# Fitting an antibody to a phosphatase loop

A lone cysteine sat at the end of a strand, just ahead of a short loop leading to an arginine. In phosphotyrosine phosphatases, this motif typically cradles phosphate. Here it belonged to the target, a phosphotyrosine protein phosphatase I domain-containing protein from the PVC group, and the binder was an antibody Fv.

Target sequence: MLNEETEKWRVLFVCGRNQWRSPTGEKLYENDQRMLVRSAGLRASSRRKLAAADIEWADVIFVMEAEQMKRIREGYRDLLGGIQLVNLEIPDEYQYMDPELIELLRAGVESWWEE

Starting antibody: VH: QVQLQESGPGLVKPSQTLSLTCSFSGFSLTEPSVIVGWIRQPSGKGLEWLAHINSTDIKRYNPSLKSRLTISKDTSKNQVSLKITSVTAADTAVYFCAHLLTEESDEDYWGQGTLVTVSS VL: DIQMTQSTSSLSASVGDRVTITCRASQSIMGNVNWYQQKPGKAVKLLIYYADELYSGVPSRFSGSGSGTDYTLTISSLQQEDFATYFCQQPVNLPLTFGQGTKLEIK

Computed backbone of the complex, before any changes:
Amino acid sequence: MLNEETEKWRVLFVCGRNQWRSPTGEKLYENDQRMLVRSAGLRASSRRKLAAADIEWADVIFVMEAEQMKRIREGYRDLLGGIQLVNLEIPDEYQYMDPELIELLRAGVESWWEE
Amino acid sequence: QVQLQESGPGLVKPSQTLSLTCSFSGFSLTEPSVIVGWIRQPSGKGLEWLAHINSTDIKRYNPSLKSRLTISKDTSKNQVSLKITSVTAADTAVYFCAHLLTEESDEDYWGQGTLVTVSS
Amino acid sequence: DIQMTQSTSSLSASVGDRVTITCRASQSIMGNVNWYQQKPGKAVKLLIYYADELYSGVPSRFSGSGSGTDYTLTISSLQQEDFATYFCQQPVNLPLTFGQGTKLEIK
Repeated sequence: MLNEETEKWRVLFVCGRNQWRSPTGEKLYENDQRMLVRSAGLRASSRRKLAAADIEWADVIFVMEAEQMKRIREGYRDLLGGIQLVNLEIPDEYQYMDPELIELLRAGVESWWEE
Repeated sequence: QVQLQESGPGLVKPSQTLSLTCSFSGFSLTEPSVIVGWIRQPSGKGLEWLAHINSTDIKRYNPSLKSRLTISKDTSKNQVSLKITSVTAADTAVYFCAHLLTEESDEDYWGQGTLVTVSS
Repeated sequence: DIQMTQSTSSLSASVGDRVTITCRASQSIMGNVNWYQQKPGKAVKLLIYYADELYSGVPSRFSGSGSGTDYTLTISSLQQEDFATYFCQQPVNLPLTFGQGTKLEIK
């Protein structure tokens, strides 16, 4: 008889180019036992461009700004059923792994987790 | 048309404070995803990032100059200023201001630079 | 701090030549290199960002490539206006840092 493993949340971080904010979120939680993490960007010039497969994979999508949430809803409407879409309200002001960015990301994700 | 122009004193004596102003047009620091920064280049040497400031007044400084730097903005005048205290000959350089790339913006524009010489 | 190293400080080349300029980062910058052109008395100009994205208005003879720590700028057929100094730059971590530059001179 197989013991059921603790199921992990599939967490997708999204920002503009996947350069600073979303890859910092992925890095912070990469070894977290509660989560499997990915990150992507909405712009064509993104380091890793958001694809439909990422939307289909996710349980929760964290965006950084309201415009990003709007673009995901407009572009992937038919794929969003059963997915939480959460705006962390983190402005485009921080480089990768900036200590203030780290604090903002942790505060937003852990607040969501506690709900 | 985006333009940035640096202005500065040209000549500064050692131990004094160097003050620089960047005046710009074609964008505003009230816009999201705008970062204006200062970069310098000593003669015959590479480029060194000094500081930058964004529309919400978040400021970042090169730690190699420690607490000698102060960046500020005057949004109504479309200006960004840099002060460097206690200057030495090592602060002699061409100083550039620039609108730098951000995660949401692919806008990059530099001024032509202004020479500042630190000499007795 | 991330150090950016351009191993060649100057190159001599002729109009029509293919030129490659290299840059190495002291740690992975995940394809986040920018390439700048500097001419005396002129504003510094962005050519390539995110390792291989051509900046608006830049001629297609310029291209970038690389990953991890190793990056290149290529000019496929040099023009007279391409004689300048070229810098790589990393925007990943503060402090933002530049390579020391590679001066491209007429042969």

Every structure and binding effect below was computed from a model's view of the interface, and none was measured.

HC and LC mark the antibody's heavy and light chains, each numbered sequentially, and residues without a prefix belong to the target. Each variant was built on the reference, meaning the best design so far, and compared with it.

## The heavy chain around Arg21 and Asp92

The way I saw it, HC R60Y with HC E104P was a large predicted loss for binding. HC Arg60 had formed salt bridges with Asp98 and Glu100, while HC Glu104 had paired with Arg21 and hydrogen-bonded to Gln68 and the Gly16 backbone. Both charges disappeared, and proline also restricts the backbone. The variant could not be placed reliably, and neither mutation could be blamed alone.

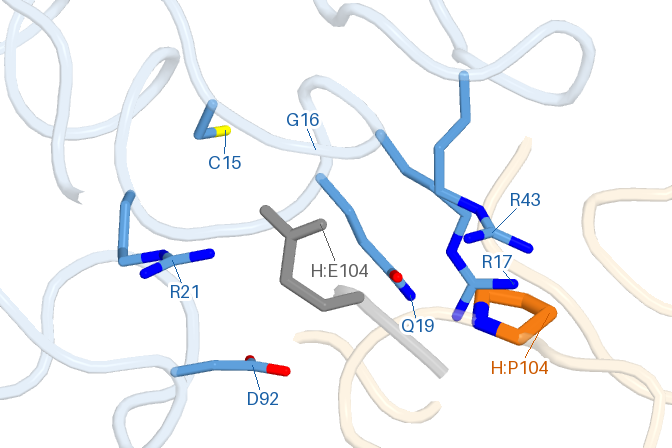
HC E104P laid onto the reference pose near Gly16, Arg21 and Asp92, with the old side chain gray, the new one orange and target residues blue. Only one of the repeated predictions is pictured each time, with dashes for its possible hydrogen bonds; the description keeps to bonds found in a majority of the models.

As far as predicted binding went, HC S33R with HC E103M was severely detrimental. HC Ser33 had hydrogen-bonded to Asp92. HC Glu103 had reached into the loop after Cys15, bonding to its backbone and pairing with Arg21, much as a phosphate might. Methionine cannot mimic that, though two mutations and an uncertain pose left the cause open.

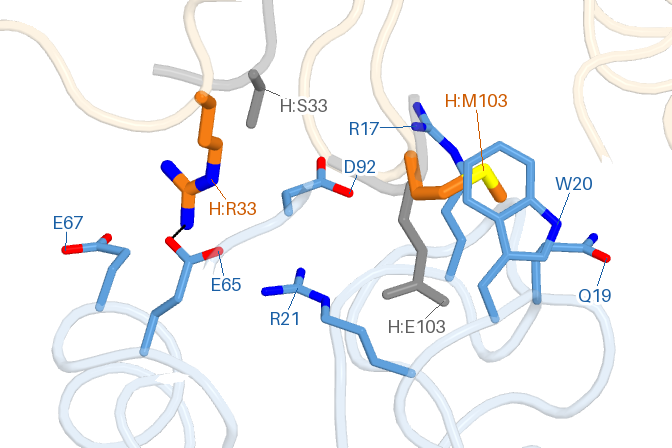
HC E103M and HC S33R near Trp20, Arg21 and Asp92.

With HC S33E applied alone, modelled binding was greatly reduced. No dependable structure emerged, but replacing a small hydrogen-bonding partner of Asp92 with a longer, negative side chain plausibly brought both crowding and repulsion.

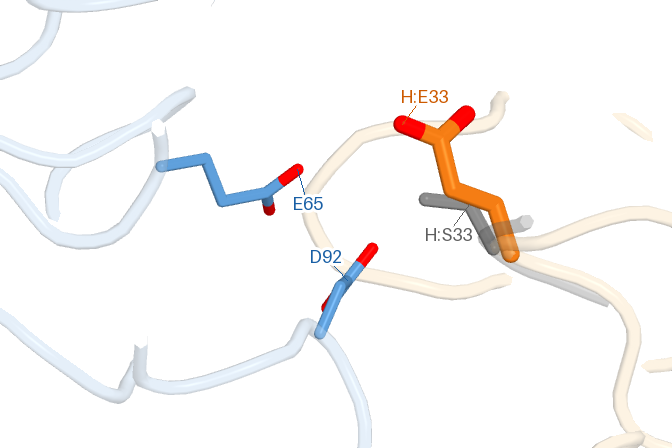
HC S33E beside Glu65 and Asp92.

Once HC S33Y and HC D106W were introduced, the antibody was predicted to bind far more loosely. Bulky rings replaced the serine at Asp92 and the aspartate that had paired with Arg43. Either might have been too large, but the modelled complex was too uncertain to tell.

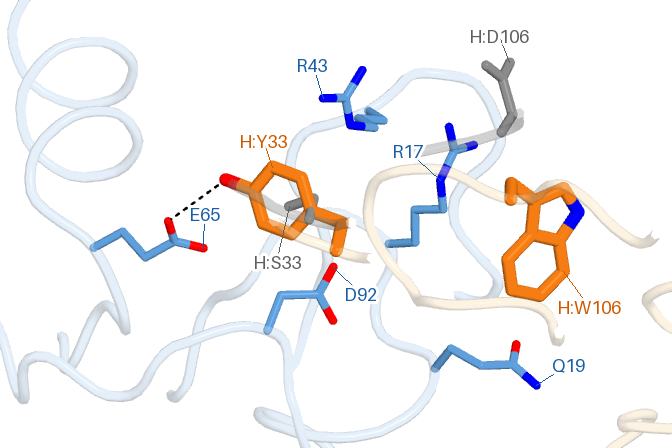
HC D106W and HC S33Y near Arg17, Arg43 and Asp92.

Scoring HC T56H with HC T102H suggested much poorer binding. HC Thr56 had hydrogen-bonded to Glu93, and HC Thr102 had done so to Asp92 while resting against Trp20. Histidine may have fitted poorly in either spot, although there was no trustworthy pose to check. The starting antibody remained the reference.

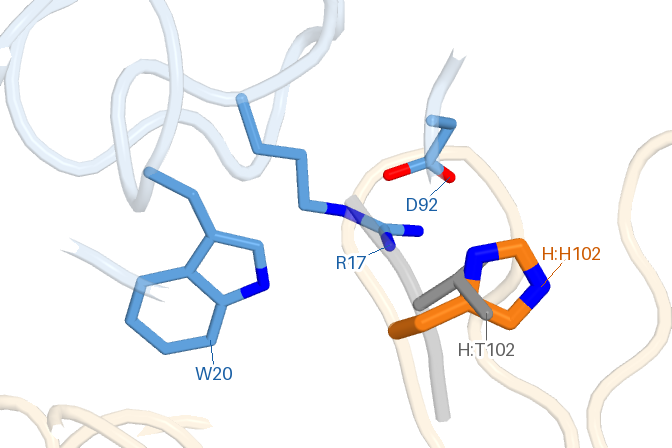
HC T102H among Arg17, Trp20 and Asp92.

## The stretch from Glu93 to Glu100

As I read the prediction, HC I58L was a gain for binding. Both side chains lay against Glu93 and Tyr94, and elsewhere LC Met30 picked up contact with Arg47. Leucine branches farther from the backbone and may have suited this surface better, though the local contacts did not show why. This variant became the reference.

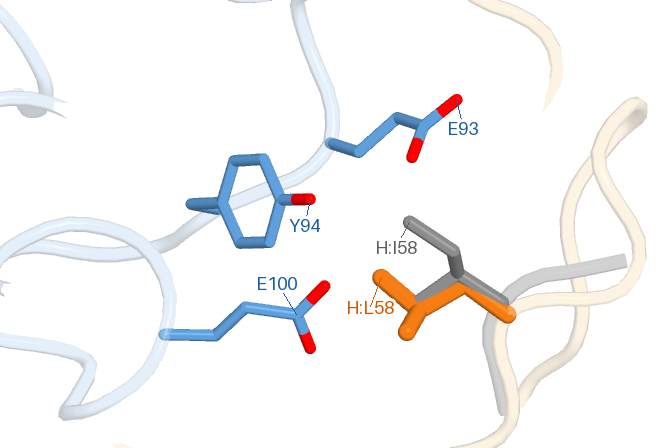
HC I58L beside Glu93 and Tyr94.

For computed binding to the target, HC R60K was detrimental. Lysine kept the salt bridges with Asp98 and Glu100, so charge alone did not explain the drop. Arginine's broad, flat tip may span two carboxylates better than a single amino group can, and it was retained.

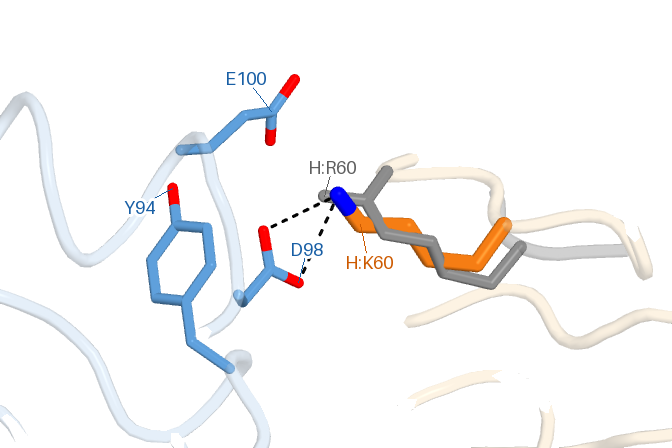
HC R60K near Tyr94, Asp98 and Glu100.

With HC R60N and LC Y49H applied, expected binding fell sharply. Asparagine lacked the charge and reach that HC Arg60 had offered Asp98 and Glu100, whereas the framework residue LC Tyr49 had only grazed Arg17. That made the heavy-chain mutation the likelier cause, but it was not tested alone and the pose was unreliable.

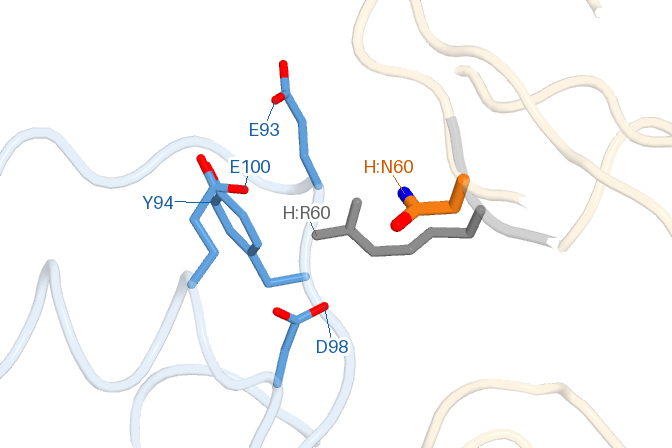
HC R60N near Tyr94, Asp98 and Glu100.

Once LC N93V was in place, the antibody was predicted to bind far more tightly. Asparagine had hydrogen-bonded to the Tyr96 backbone, and valine instead nestled against that residue, suggesting that nonpolar contact was worth more here. Elsewhere, HC Glu103 shifted some contacts toward Gly16, LC Tyr50 met Trp20, and LC Met30 left Arg47. The mutation joined HC I58L in the reference.

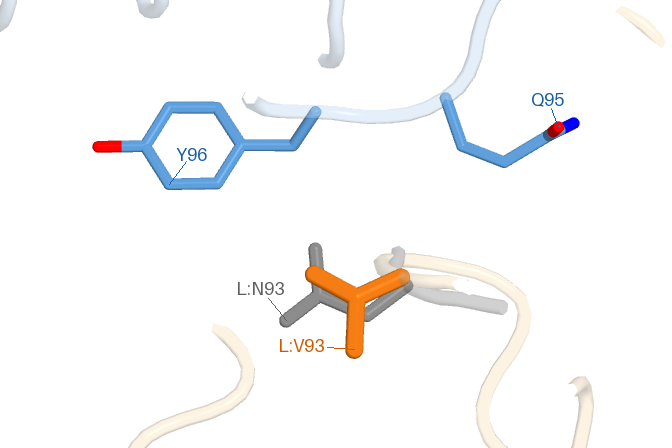
LC N93V beside Gln95 and Tyr96.

## The loop after Cys15 and its rim

Scoring HC E103Q pointed to much poorer binding. Glutamine has nearly the shape of glutamate but no charge. It stayed at the loop, yet lost the Arg21 salt bridge, the contact with Cys15 and the hydrogen bonds to the Gly16 and Trp20 backbones. This single mutation argued strongly that the pocket favored an anion.

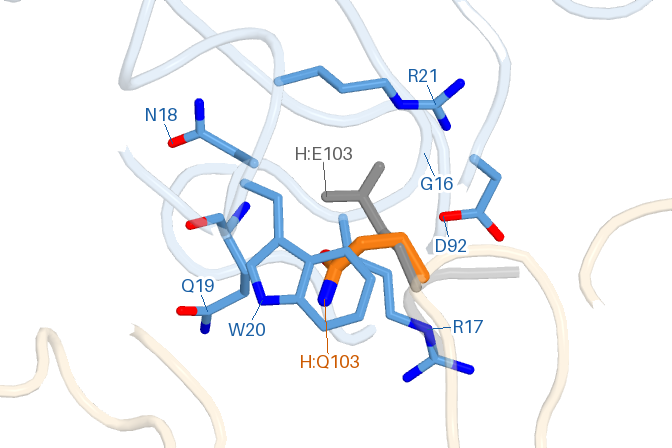
HC E103Q beside the target segment from Gly16 to Arg21.

To my eye, LC M30R with LC N32S was a loss for modelled binding. LC Arg30 kept methionine's contact with Tyr96 and added a hydrogen bond, but brought positive charge close to Arg47. LC Ser32 still hydrogen-bonded to Gln19 without asparagine's close packing. Repulsion, a looser fit or both could have contributed, and the pair was dropped.

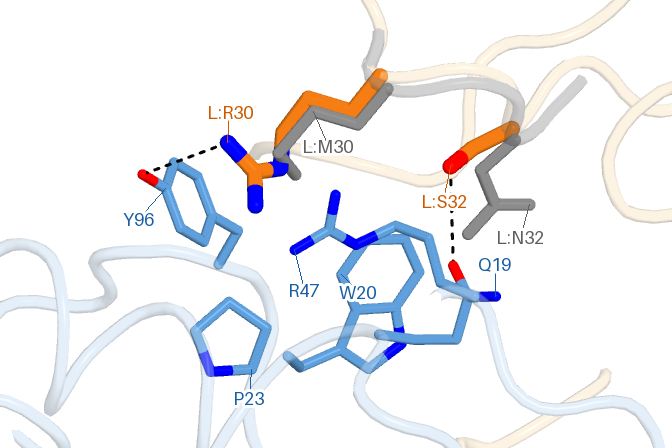
LC M30R and LC N32S near Gln19, Arg47 and Tyr96.

Where predicted binding was concerned, HC D106Q was harmful. In this reference, HC Asp106 formed a salt bridge with Arg17. Glutamine touched and hydrogen-bonded to the same arginine, but a neutral partner apparently could not make up for the lost charge pair. The aspartate stayed.

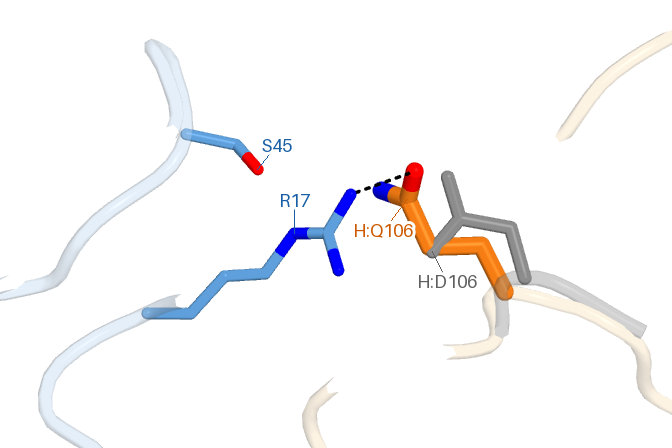
HC D106Q near Arg17 and Ser45.

## Along Glu93, Tyr94 and Tyr96

With HC N54K and HC T56R applied, computed binding was greatly reduced. Both original residues had hydrogen-bonded to Glu93. HC Lys54 now bonded to its backbone and HC Arg56 formed a salt bridge with it, while HC Glu104 lost one with Arg43. Despite their complementary charge, the longer side chains may together have disturbed the surrounding fit.

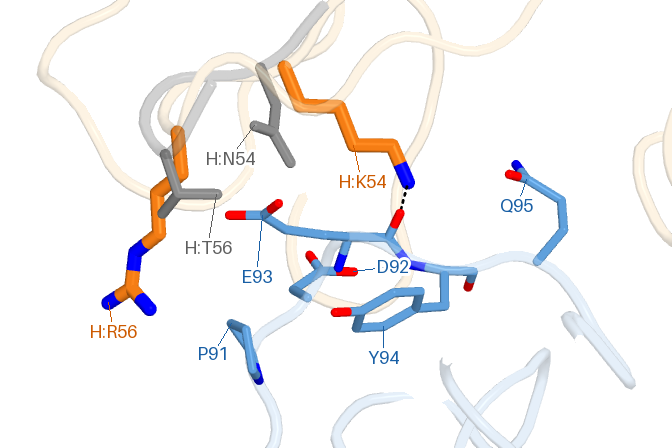
HC N54K and HC T56R near the target's Pro91 and Glu93.

Once HC L58I restored the original isoleucine, the antibody was expected to bind more loosely. Glu93 and Tyr94 remained its partners, so the contacts again offered no explanation. Still, the preference for leucine had now held in both directions, and leucine was kept.

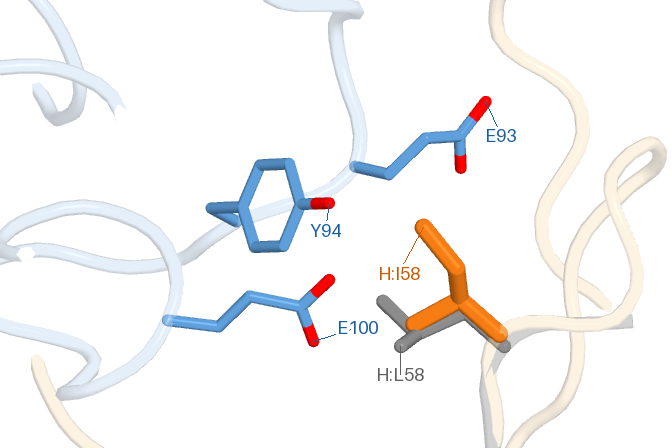
HC L58I beside Glu93 and Tyr94.

Scoring HC N54S with LC V92L suggested better binding. Serine preserved the hydrogen bond to Glu93, while leucine kept the packing and backbone pairing with Tyr96 but gave up a backbone bond to Trp20. HC Ser33 and HC Ile35 gained packing against Asp92 and Glu93, respectively, perhaps reflecting a closer fit. Neither mutation could be credited separately, and both entered the reference.

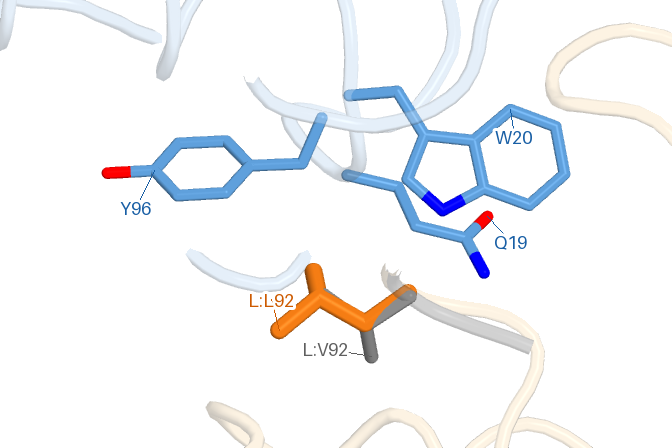
LC V92L near Gln19, Trp20 and Tyr96.

## The light chain at Gln95 and Gln19

The way I read it, LC L94F was a predicted loss for binding. Leucine had rested against Gln95, whereas phenylalanine hardly reached it, although LC Leu96 gained contact there. The rigid ring probably matched this surface less well, so the reference stood.

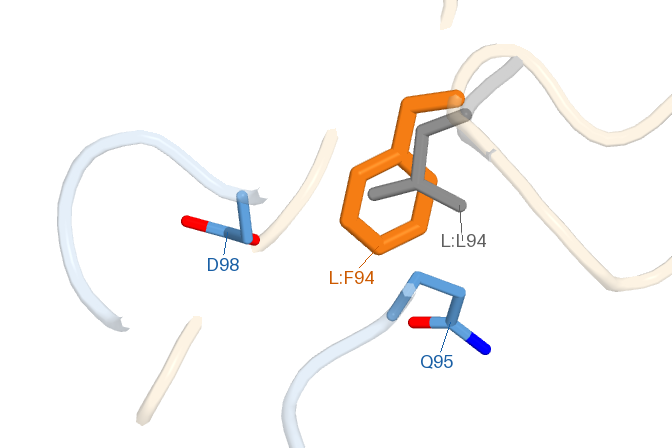
LC L94F near Gln95 and Asp98.

As far as modelled binding went, LC N32M was about neutral. Asparagine had hydrogen-bonded to Gln19 and Trp20, and methionine lay against both without those bonds. Packing seemed roughly to offset the lost polar contacts, and the mutation was not carried forward.

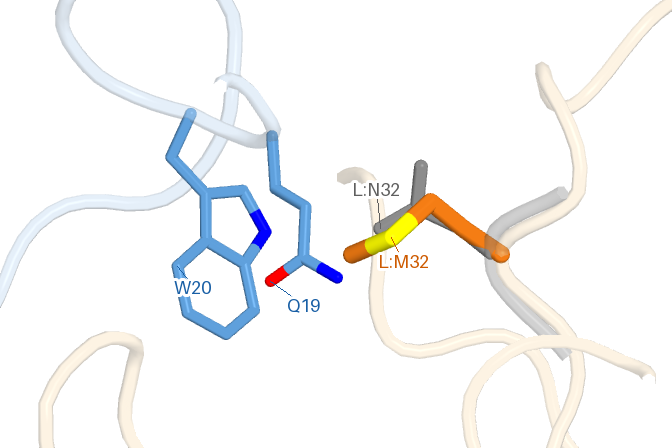
LC N32M beside Gln19 and Trp20.

## The whole interface

The best design carried HC N54S, HC I58L, LC V92L and LC N93V. It was predicted to bind far better than the starting antibody, with a confidently modelled interface.

Final antibody: VH: QVQLQESGPGLVKPSQTLSLTCSFSGFSLTEPSVIVGWIRQPSGKGLEWLAHISSTDLKRYNPSLKSRLTISKDTSKNQVSLKITSVTAADTAVYFCAHLLTEESDEDYWGQGTLVTVSS VL: DIQMTQSTSSLSASVGDRVTITCRASQSIMGNVNWYQQKPGKAVKLLIYYADELYSGVPSRFSGSGSGTDYTLTISSLQQEDFATYFCQQPLVLPLTFGQGTKLEIK

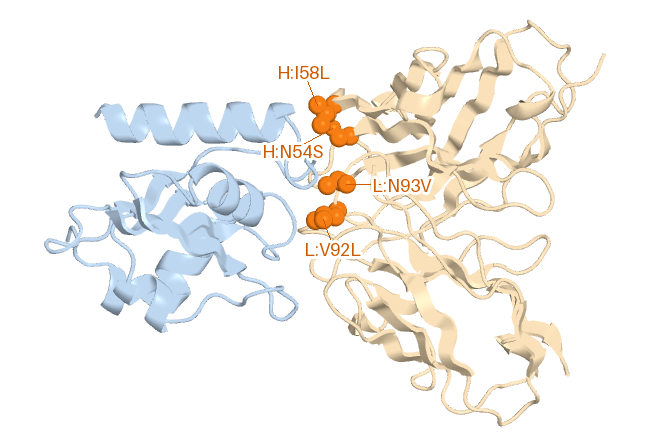
The final complex, with the target pale blue, the antibody pale orange and side chains that differ from the start as orange spheres.

The predictions favored an acidic heavy-chain CDR3 facing the target's arginines. The clearest evidence was for HC Glu103 at Arg21, followed by HC Asp106 near Arg17 and Arg43, since glutamine fell short at each. HC Glu104 also paired with Arg21 but was never changed alone. At Asp98 and Glu100 the charges were reversed, and HC Arg60 was preferred even over lysine.

Around Asp92 and Glu93, the favored designs used small hydroxyl-bearing side chains: HC Ser33, HC Ser54, HC Thr56 and HC Thr102, though most of that evidence came from paired mutations. From Tyr94 to Tyr96, they used aliphatic ones: HC Leu58, LC Leu92, LC Val93 and LC Leu94. LC position 32 accepted either asparagine or methionine.

The predictions argued against neutralizing the charge pairs, putting an acid beside Asp92 or placing phenylalanine against Gln95. They also disfavored variants with long or bulky side chains around Asp92 and Glu93, even when the charges looked complementary.